# Antibody Fv mutations against a Ruminococcus helix-turn-helix domain protein

The binder covers a largely helical surface of this Ruminococcus protein, where two hydrophobic patches flank a lysine-bearing loop. Its heavy chain (HC) lies over one patch and its light chain (LC) over the other. All complexes here are modeled, so every binding outcome is a prediction rather than a measurement.

Target sequence: MYTLYSTHTSGKIVTLYIHSFKPKRIPDFALNDNSTVSDRLKFYRISCGLMQKEIAAQIGVDRTTYARWENNVLSAYPLDKLTLLAEIFGCKVTDLLDEYNKFLINGQGSYIRNLQKKKSLTRCRLAELMSVSVGRVKDWESERKRVSMKCYVRLMEINK

Starting Fv: VH: EVKLVESGGGLVQPGGSLRLSCATSGFDIGKYRMAWVRQPPGKALEWLAFISPSIFGGTTDYSASVKGRFTISRDNSQSILYLQMNTLRAEDSATYYCARTERPGGYFEYWGQGTLVTVSA VL: QVLMTQTPLSLPVSLGDQASISCRSSQSLDFFGYVDFLEWYLQKPGQSPKLLIYKASNRASGVPDRFSGSGSGTDFTLKISRVEAEDLGVYYCFQSLYDPETFGGGTKLEIK

Predicted starting complex, target first:
């Protein structure tokens, strides 16, 4: 399960450029829909020709903490740090999100309503397929309750 | 100093084609998400397209209004951004701006001065 | 596609007045409780747009402190504490969270 945190200690973000990197590096792997936040952080850092030490210093964390973020060890990502990383990499912060967190930010309610239309499913039918109450599906559609990662995976399988 | 200068606008007939250029200086065009935005006379701004940084594959995306007709591209060695516009329509008449997208939110801090495209019979 | 609705469409003022411009988005611009990805631009007559505010409330470089942005989620406001002649033009809100990125319809700030 992936968790994002918001940490507000300072409001100022300094937009400064990429530090020097003499040769351009090609990442060892390509990103895909199964790529984690950790995979994306590593991909963008290597693509920018930056060492973990350099990035850690720029965002105000120790190198060991940053290294853990890149290695899928145990992931809680401060949103302020994730935003600073996107600035350093020259990408949008949403480019650093895995597919589950993209699903959340793009509107789970619309996704679920469209799935029901596409598959000709009533709320009752969808609730049965998901092994949840009809009330839970209704809460998901209204976005009163967040879809869990487990339920997200089931939704993706039903939509296939 | 960051500068963007559009050129290539003009008068064109419906169904015609036109290529806009955006000459840039003061930054590495390949390191930024670049965009085209247009404004019909007396109307609101409309985002058209972006191209991602080259180190991230240079992927592109388009608004529904121009998808399939317009192509964004760039030449990093000459620091020029392009917009190839095909199958032009009267509703494409506008001032066209290039802009550098700032991160992390994708907003535009630096804009060119614009180039006018008029599509009329 | 995210719809951005600005009100009013036209705002006549006298120099020195306070002005307030509203922007509503059809989807929340909140990034998981951290920031809202909402920008404000000013386009003066005959000029290209210039950034005033980013992330809902941060003034861009060189923007006077009489400009302030506020709001969250779907409702945002730009305030000008004392309108000067150089502030006249069309103000646009812009959301930068969702693709495609979208502008509001504009609010014209003009002299009575």
């Amino acid at each position: 399960m992936y968790t994002l945190y918001s940490t507000h200690t300072s409001g100022k973000i300094v937009t400064l450029y990429i530090h020097s990197f003499k040769p351009k590096r090609i990442p060892d792997f390509a990103l895909n829909d199964n790529s984690t936040v950790s995979d994306r952080l590593k991909f963008y850092r290597i693509s920018c020709g930056l060492m973990q030490k350099e990035i850690a210093a720029q965002i105000g964390v120790d190198r060991t903490t940053y290294a853990r973020w890149e290695n899928n060890v145990l992931s809680a990502y401060p949103l302020d740090k994730l935003t600073l990383l996107a600035e350093i990499f020259g990408c949008k912060v949403t480019d650093l999100l895995d597919e589950y967190n993209k699903f959340l930010i793009n509107g789970q309610g619309s996704y679920i309503r469209n799935l029901q239309k596409k598959k000709s499913l009533t709320r009752c039918r969808l609730a049965e397929l998901m092994s949840v109450s009809v009330g839970r599906v209704k809460d998901w559609e209204s976005e009163r309750k967040r879809v869990s990662m487990k339920c997200y995976v089931r939704l993706m399988e039903i939509n296939k | 100093e960051v500068k963007l200068v559009e050129s290539g606008g003009g008068l064109v007939q419906p169904g015609g084609s036109l290529r806009l250029s955006c000459a840039t200086s003061g930054f590495d065009i390949g390191k930024y998400r670049m965009a085209w935005v247009r404004q019909p006379p007396g109307k609101a701004l409309e985002w058209l397209a972006f191209i991602s940084p080259s180190i991230f594959g240079g992927t592109t995306d388009y608004s529904a209004s121009v998808k399939g007709r317009f192509t964004i591209s760039r030449d990093n060695s000459q620091s020029i951004l392009y917009l190839q516009m095909n199958t032009l329509r009267a509703e494409d008449s506008a001032t066209y701006y290039c802009a550098r997208t700032e991160r992390p939110g994708g907003y535009f801090e630096y804009w060119g001065q614009g180039t006018l495209v008029t599509v009329s019979a | 596609q995210v719809l951005m609705t600005q009100t009013p469409l036209s705002l006549p003022v006298s120099l020195g007045d306070q002005a307030s411009i509203s922007c509503r988005s059809s989807q929340s611009l909140d990034f998981f409780g951290y920031v809202d990805f909402l920008e404000w631009y000013l386009q003066k007559p005959g000029q290209s747009p210039k950034l005033l505010i980013y992330k809902a409330s941060n003034r861009a470089s060189g923007v006077p402190d009489r400009f302030s942005g506020s709001g969250s989620g779907t409702d945002f406001t730009l305030k000008i504490s004392r309108v000067e002649a150089e502030d006249l033009g069309v103000y646009y809100c812009f959301q930068s969270l969702y693709d495609p990125e979208t502008f509001g319809g504009g609010t014209k700030l003009e002299i009575k």

Numbering is sequential along each chain, and residues without an HC or LC label belong to the target. Each variant is built on and compared with the reference, the best design so far.

## HC P104R with LC Y34F, L97R and Y98F

HC Pro104 packs on Thr83 and shares a backbone hydrogen bond with Val93. LC Tyr34 contacts His8, Leu79, Asp80 and Thr83, while LC Leu97 and Tyr98 meet Ile105. Predicted binding is reduced, with no reliable placement on the target. Arginine may be a poor partner for hydrophobic Ile105.

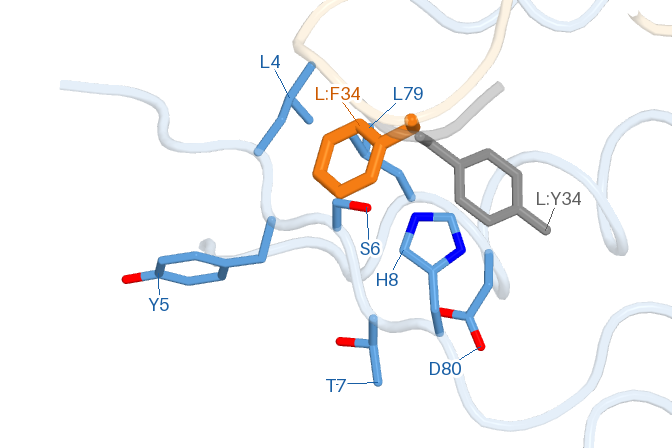
LC Y34F overlaid on the reference pose near His8, Leu79 and Asp80, with the old side chain gray, the new one orange and target residues blue. Only one of the repeated predictions is pictured each time, with dashes for its possible hydrogen bonds; the text follows the consensus of the predictions, so the two can differ.

## HC R33V and P104M

HC Arg33 lies against the like-charged Lys92, and HC Pro104 against Thr83. Predicted binding is weaker and the pose uncertain. Any relief from charge repulsion apparently fails to offset lost packing or the longer methionine.

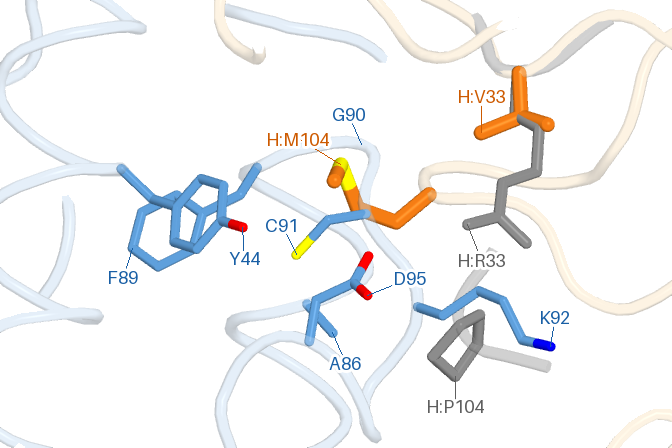
HC P104M and R33V overlaid on the reference pose near Ala86, Gly90 and Lys92.

## HC I55L with LC F31H, Y34F and F37Y

HC Ile55 grazes Lys24, Ser47 and Cys48. LC Phe31 sits among Leu79, Val93, Leu97 and Ile105, with LC Tyr34 on Asp80 and LC Phe37 on Val93. This variant has reduced predicted binding and no dependable pose. Polar histidine plausibly suits the hydrophobic patch less than phenylalanine.

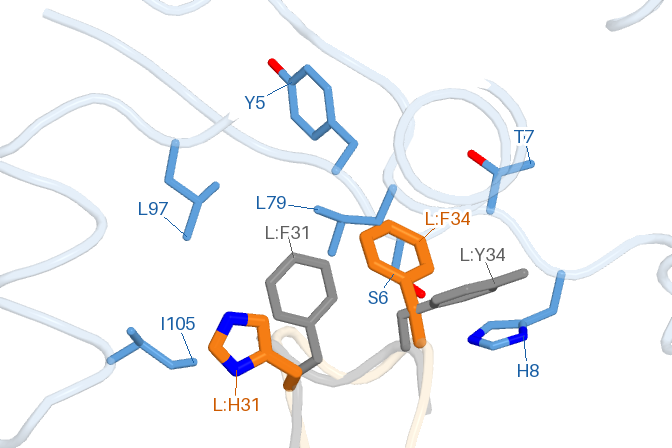
LC Y34F and F31H overlaid on the reference pose near His8, Leu79 and Ile105.

## LC F32L and N58F

LC Phe32 covers Leu4, Leu79, Leu97 and Ile105, whereas LC Asn58 has no lasting contact. Predicted binding weakens, and the complex is poorly defined. Leucine keeps the hydrophobic character but may cover too little surface.

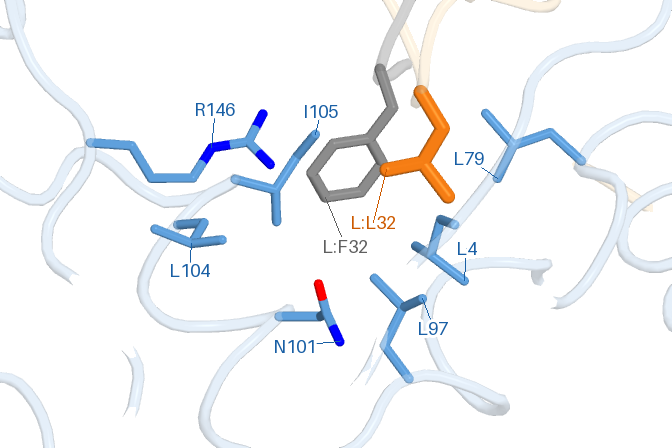
LC F32L overlaid on the reference pose near Leu79, Leu97 and Ile105.

## HC P53I and P104F with LC Y34R and S96N

HC Pro53 brushes Gly90, HC Pro104 and LC Tyr34 share Thr83, and LC Ser96 hydrogen-bonds to Lys92 through its backbone. The result is weaker predicted binding, without a trustworthy pose. All four replacements are larger or longer, so crowding is possible.

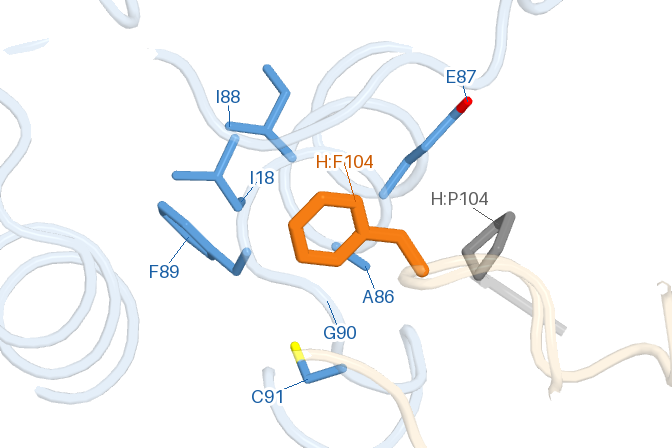
HC P104F overlaid on the reference pose near Ala86, Glu87 and Cys91.

## HC R103K and P104M with LC Y34L and S96N

HC Arg103 rests on Gly90, HC Pro104 and LC Tyr34 on Thr83, and LC Ser96 bonds to Lys92. Predicted binding is reduced, and the docking is doubtful. Lysine retains arginine's charge but not its flat, hydrogen-bonding tip, though the other mutations could equally be responsible.

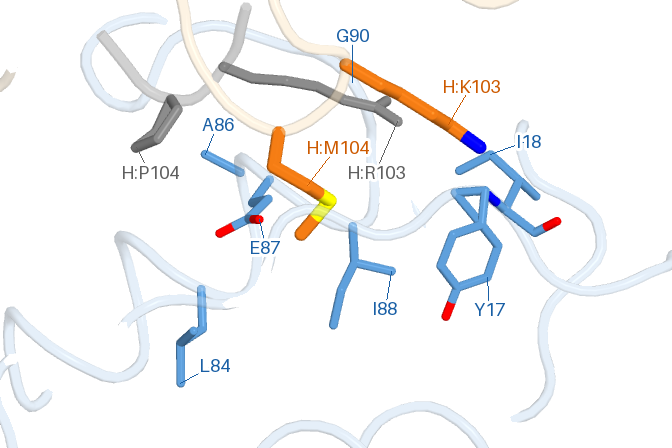
HC P104M and R103K overlaid on the reference pose near Ala86, Glu87 and Gly90.

## HC G30S and P104F with LC S96V and Y98N

HC Gly30 makes no regular contact. HC Pro104 hydrogen-bonds to Val93, LC Ser96 to Lys92, and LC Tyr98 to the Ile105 backbone. Predicted binding comes out weaker, with no settled pose. Added bulk near Lys92 and Val93 may hinder these close backbone approaches.

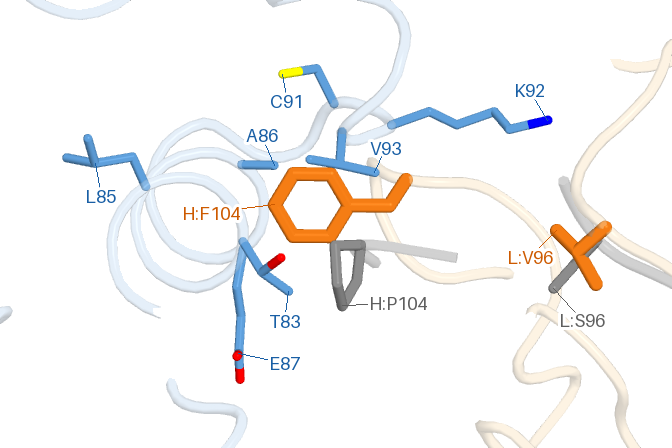
HC P104F and LC S96V overlaid on the reference pose near Thr83, Lys92 and Val93.

## LC F32H and E101W

LC Phe32 packs on the Leu79 patch, and LC Glu101 forms a salt bridge with Lys92. The pair reduces predicted binding and leaves the pose unresolved. Losing either a nonpolar ring or a complementary charge could account for this.

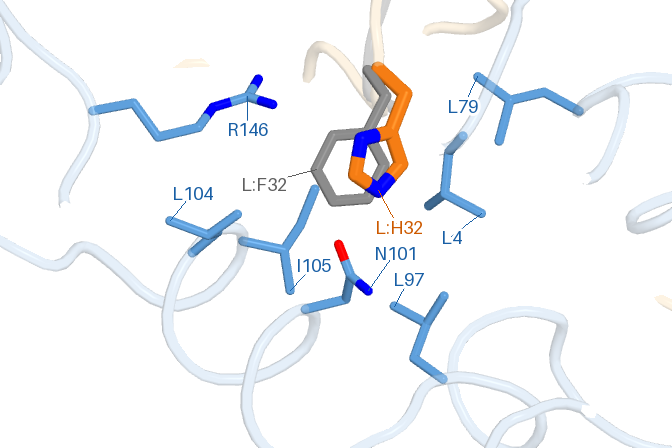
LC F32H overlaid on the reference pose near Leu79, Leu97 and Ile105.

## HC F56N and LC F31H

HC Phe56 nestles among Tyr44, Ser47, Cys48, Phe89 and Cys91, while LC Phe31 occupies the Leu79 patch. Predicted binding is weaker, and no convincing complex emerges. Both hydrophobic patches probably suffer from receiving polar partners.

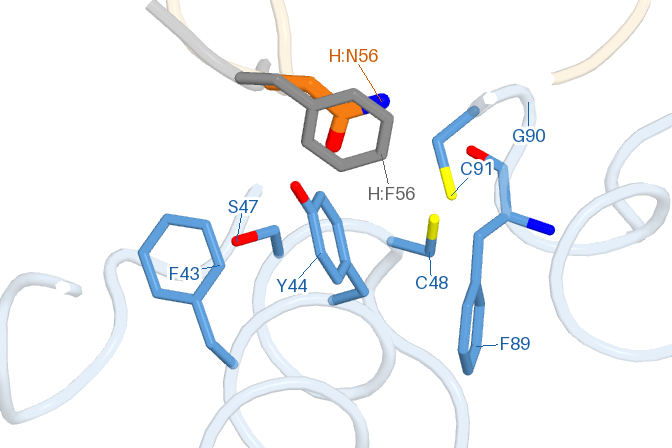
HC F56N overlaid on the reference pose near Tyr44, Cys48 and Phe89.

## LC Y34F, F37L, K55E and N58H

LC Tyr34 contacts Asp80 and its neighbors, LC Phe37 packs on Val93, LC Lys55 skims Thr83, and LC Asn58 has no consistent partner. Predicted binding is reduced, with the placement in doubt. The new glutamate might be unwelcome near acidic Asp80 and Glu87.

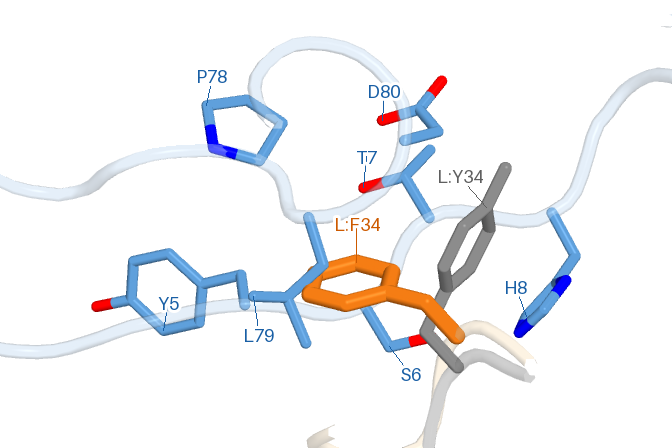
LC Y34F overlaid on the reference pose near His8, Leu79 and Asp80.

## HC Y107I with LC F31L, F37I and D99G

HC Tyr107 has no stable contact. LC Phe31 and Phe37 both press on Val93, and LC Asp99 pairs with Lys92. Weaker predicted binding follows, with an unreliable pose. Removing two rings from Val93 and an acid from Lys92 likely costs both packing and attraction.

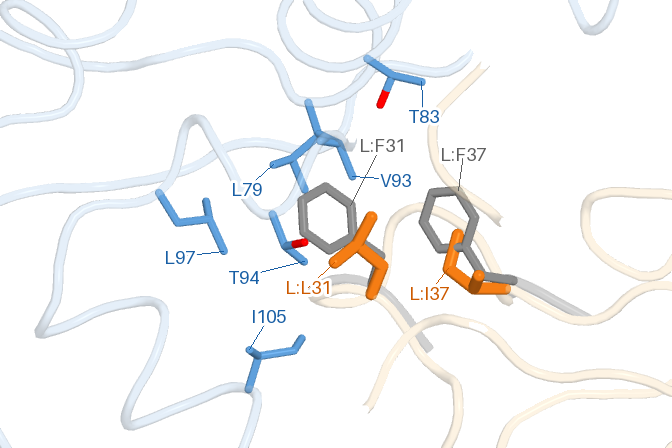
LC F31L and F37I overlaid on the reference pose near Leu79, Val93 and Ile105.

## LC F31Y and F32I

LC Phe31 and Phe32 share Leu79, Leu97 and Ile105. Predicted binding is reduced and the arrangement uncertain, so the starting design remains the reference. Tyrosine may bury an unpaired hydroxyl, while branched isoleucine cannot mimic a flat ring.

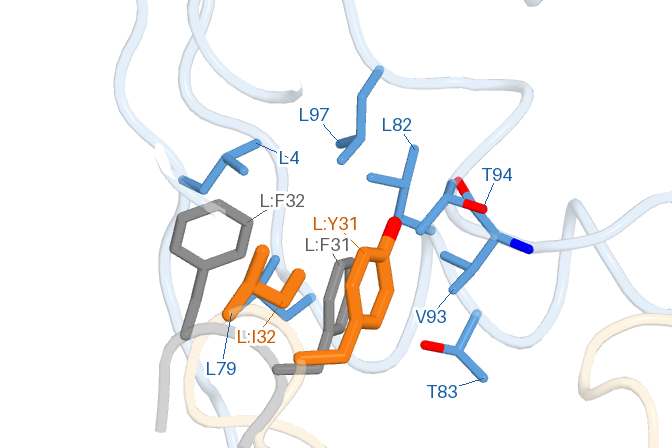
LC F31Y and F32I overlaid on the reference pose near Leu79, Val93 and Leu97.

## HC P104G and LC F37Y

HC Pro104 packs on Thr83 and bonds to the Val93 backbone, while LC Phe37 packs on Val93. Predicted binding is greatly improved, and both mutations enter the reference.

HC Gly104 only grazes the target, and LC Tyr37 stays on Val93. HC Arg103 gains a hydrogen bond to the Ile88 backbone, although HC Glu102 now approaches the like-charged Glu87. LC Phe31 trades Leu79 for Leu82, LC Tyr34 leaves Thr83, and LC Ser96 loses its bond to Lys92. Small, flexible glycine may let the HC loop settle where larger residues cannot, but neither mutation is tested alone.

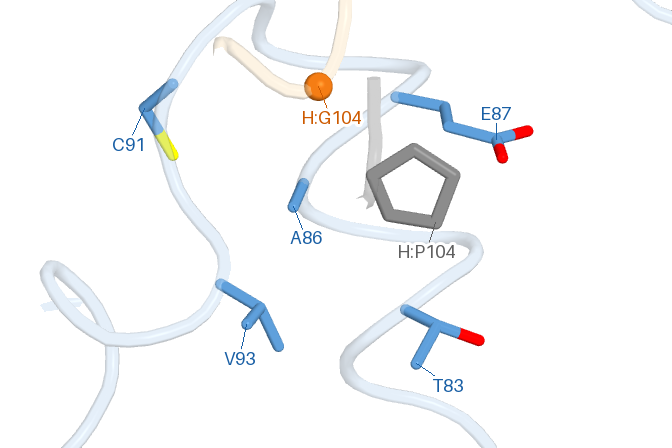
HC P104G near Thr83, Ala86, Glu87, Cys91 and Val93.

## HC D28M, R103Y and G104D with LC L97I

HC Asp28 lacks a steady partner. HC Arg103 hydrogen-bonds to the backbones of Glu87, Ile88 and Cys91, HC Gly104 lies near Glu87, and LC Leu97 meets Lys92 and Ile105. Predicted binding is much weaker, with no credible pose. Tyrosine probably cannot reproduce arginine's bonds, and aspartate may repel Glu87.

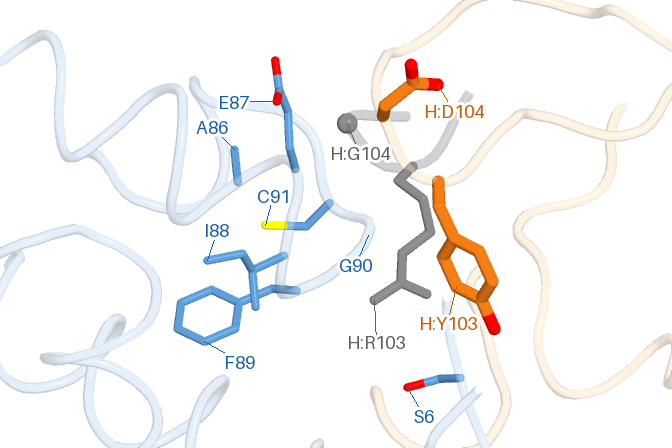
HC R103Y and G104D near Glu87, Ile88 and Cys91.

## HC R103G and LC Y34R

HC Arg103 holds the backbone around Glu87, and LC Tyr34 packs on Leu79 and Asp80. Predicted binding is sharply reduced. The pose shifts: HC Gly103 makes no lasting contact, LC Arg34 keeps only Asp80, HC Phe56 loses Cys91, and LC Phe32 loses Asn101. The two original side chains probably help position the whole interface.

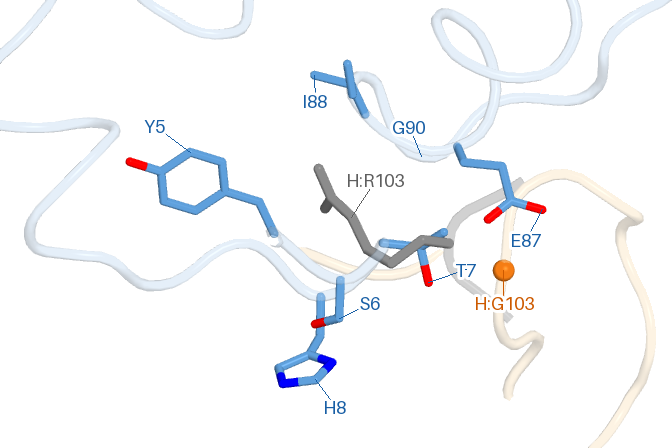
HC R103G with target residues His8, Glu87, Ile88 and Gly90.

## LC Y37I and D99K

LC Tyr37 rests on Val93, and LC Asp99 forms a salt bridge with Lys92. Predicted binding is far weaker, and the pose is undetermined. The charge reversal likely turns attraction to Lys92 into repulsion, and the lost ring may add to the cost.

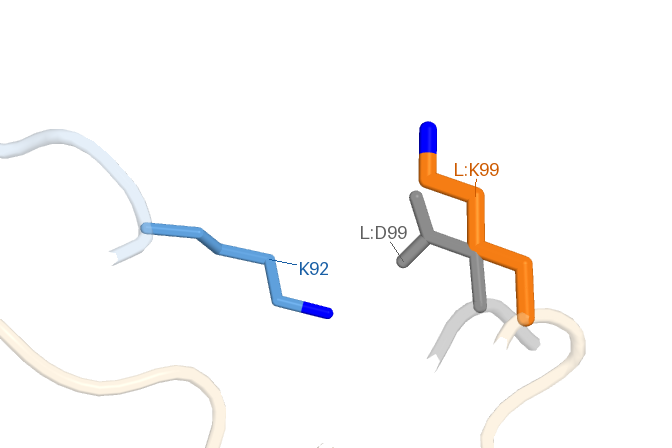
LC D99K overlaid on the reference pose beside Lys92.

## HC G106L with LC Q27K, S96G and Y98L

HC Gly106 has no persistent contact. LC Gln27 brushes Asn106, LC Ser96 grazes Lys92, and LC Tyr98 hydrogen-bonds to the Ile105 backbone. Predicted binding is stronger, and all four mutations are kept.

HC Leu106 packs on Lys92, whose long side chain offers nonpolar surface, and LC Gly96 restores the backbone bond to it. LC Lys27 bonds to the Asn106 backbone, while LC Leu98 exchanges tyrosine's hydrogen bond for packing on Ile105 and Asn106. LC Phe31 returns from Leu82 to Leu79, and LC Leu97 gains Thr94. A closer fit at several sites probably explains the gain, which cannot be assigned to one mutation.

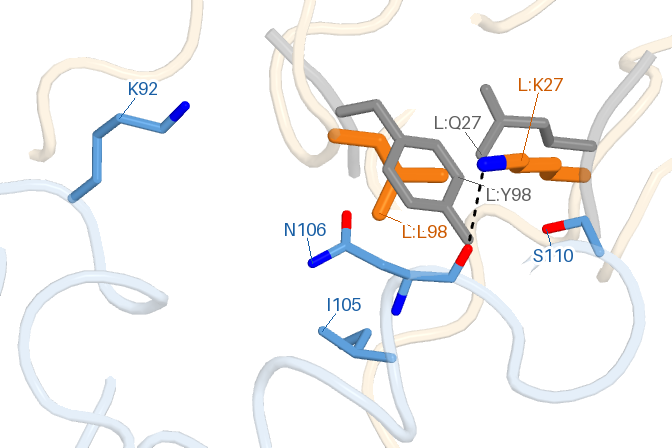
LC Y98L and Q27K near Lys92, Ile105 and Asn106.

## What the target wants from a binder

The best design carries HC P104G and G106L with LC Q27K, F37Y, S96G and Y98L. Its predicted binding is much stronger than that of the starting Fv, and its interface is modeled with confidence.

Final Fv: VH: EVKLVESGGGLVQPGGSLRLSCATSGFDIGKYRMAWVRQPPGKALEWLAFISPSIFGGTTDYSASVKGRFTISRDNSQSILYLQMNTLRAEDSATYYCARTERGGLYFEYWGQGTLVTVSA VL: QVLMTQTPLSLPVSLGDQASISCRSSKSLDFFGYVDYLEWYLQKPGQSPKLLIYKASNRASGVPDRFSGSGSGTDFTLKISRVEAEDLGVYYCFQGLLDPETFGGGTKLEIK

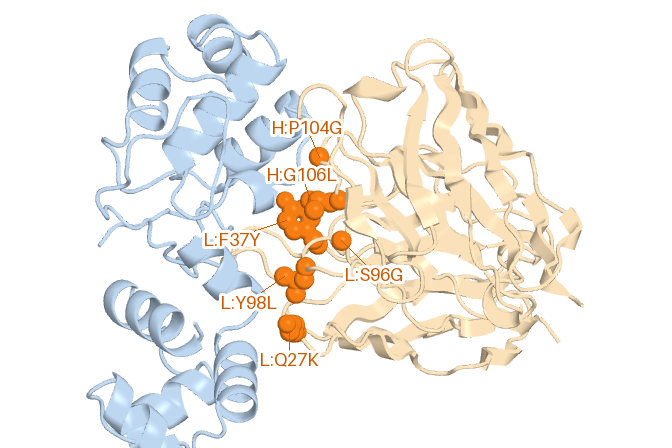
The whole final complex, with the target pale blue, the binder pale orange and side chains that differ from the start as orange spheres.

Because the mutations come in groups, preferences at single positions are inferences. The predictions favor phenylalanine on both hydrophobic patches: HC Phe56 against Tyr44, Cys48 and Phe89, and LC Phe31 and Phe32 against Leu79, Leu97 and Ile105. Tyrosines at LC 34 and 37 cover Asp80 and Val93, and leucines at LC 97 and 98 pack on Ile105.

Around Lys92 they favor two acids, LC Asp99 and Glu101, with nonpolar HC Leu106 alongside. HC Arg103 supplies hydrogen bonds to the backbone from Glu87 to Phe89, LC Lys55 pairs with Glu87, and LC Lys27 reaches Asn106. Glycine suits the close approaches at HC 104 and LC 96.

The predictions argue against bulk at those two positions, polar or smaller replacements for the phenylalanines on the two patches, loss of HC Arg103, and removal or reversal of the negative charges facing Lys92.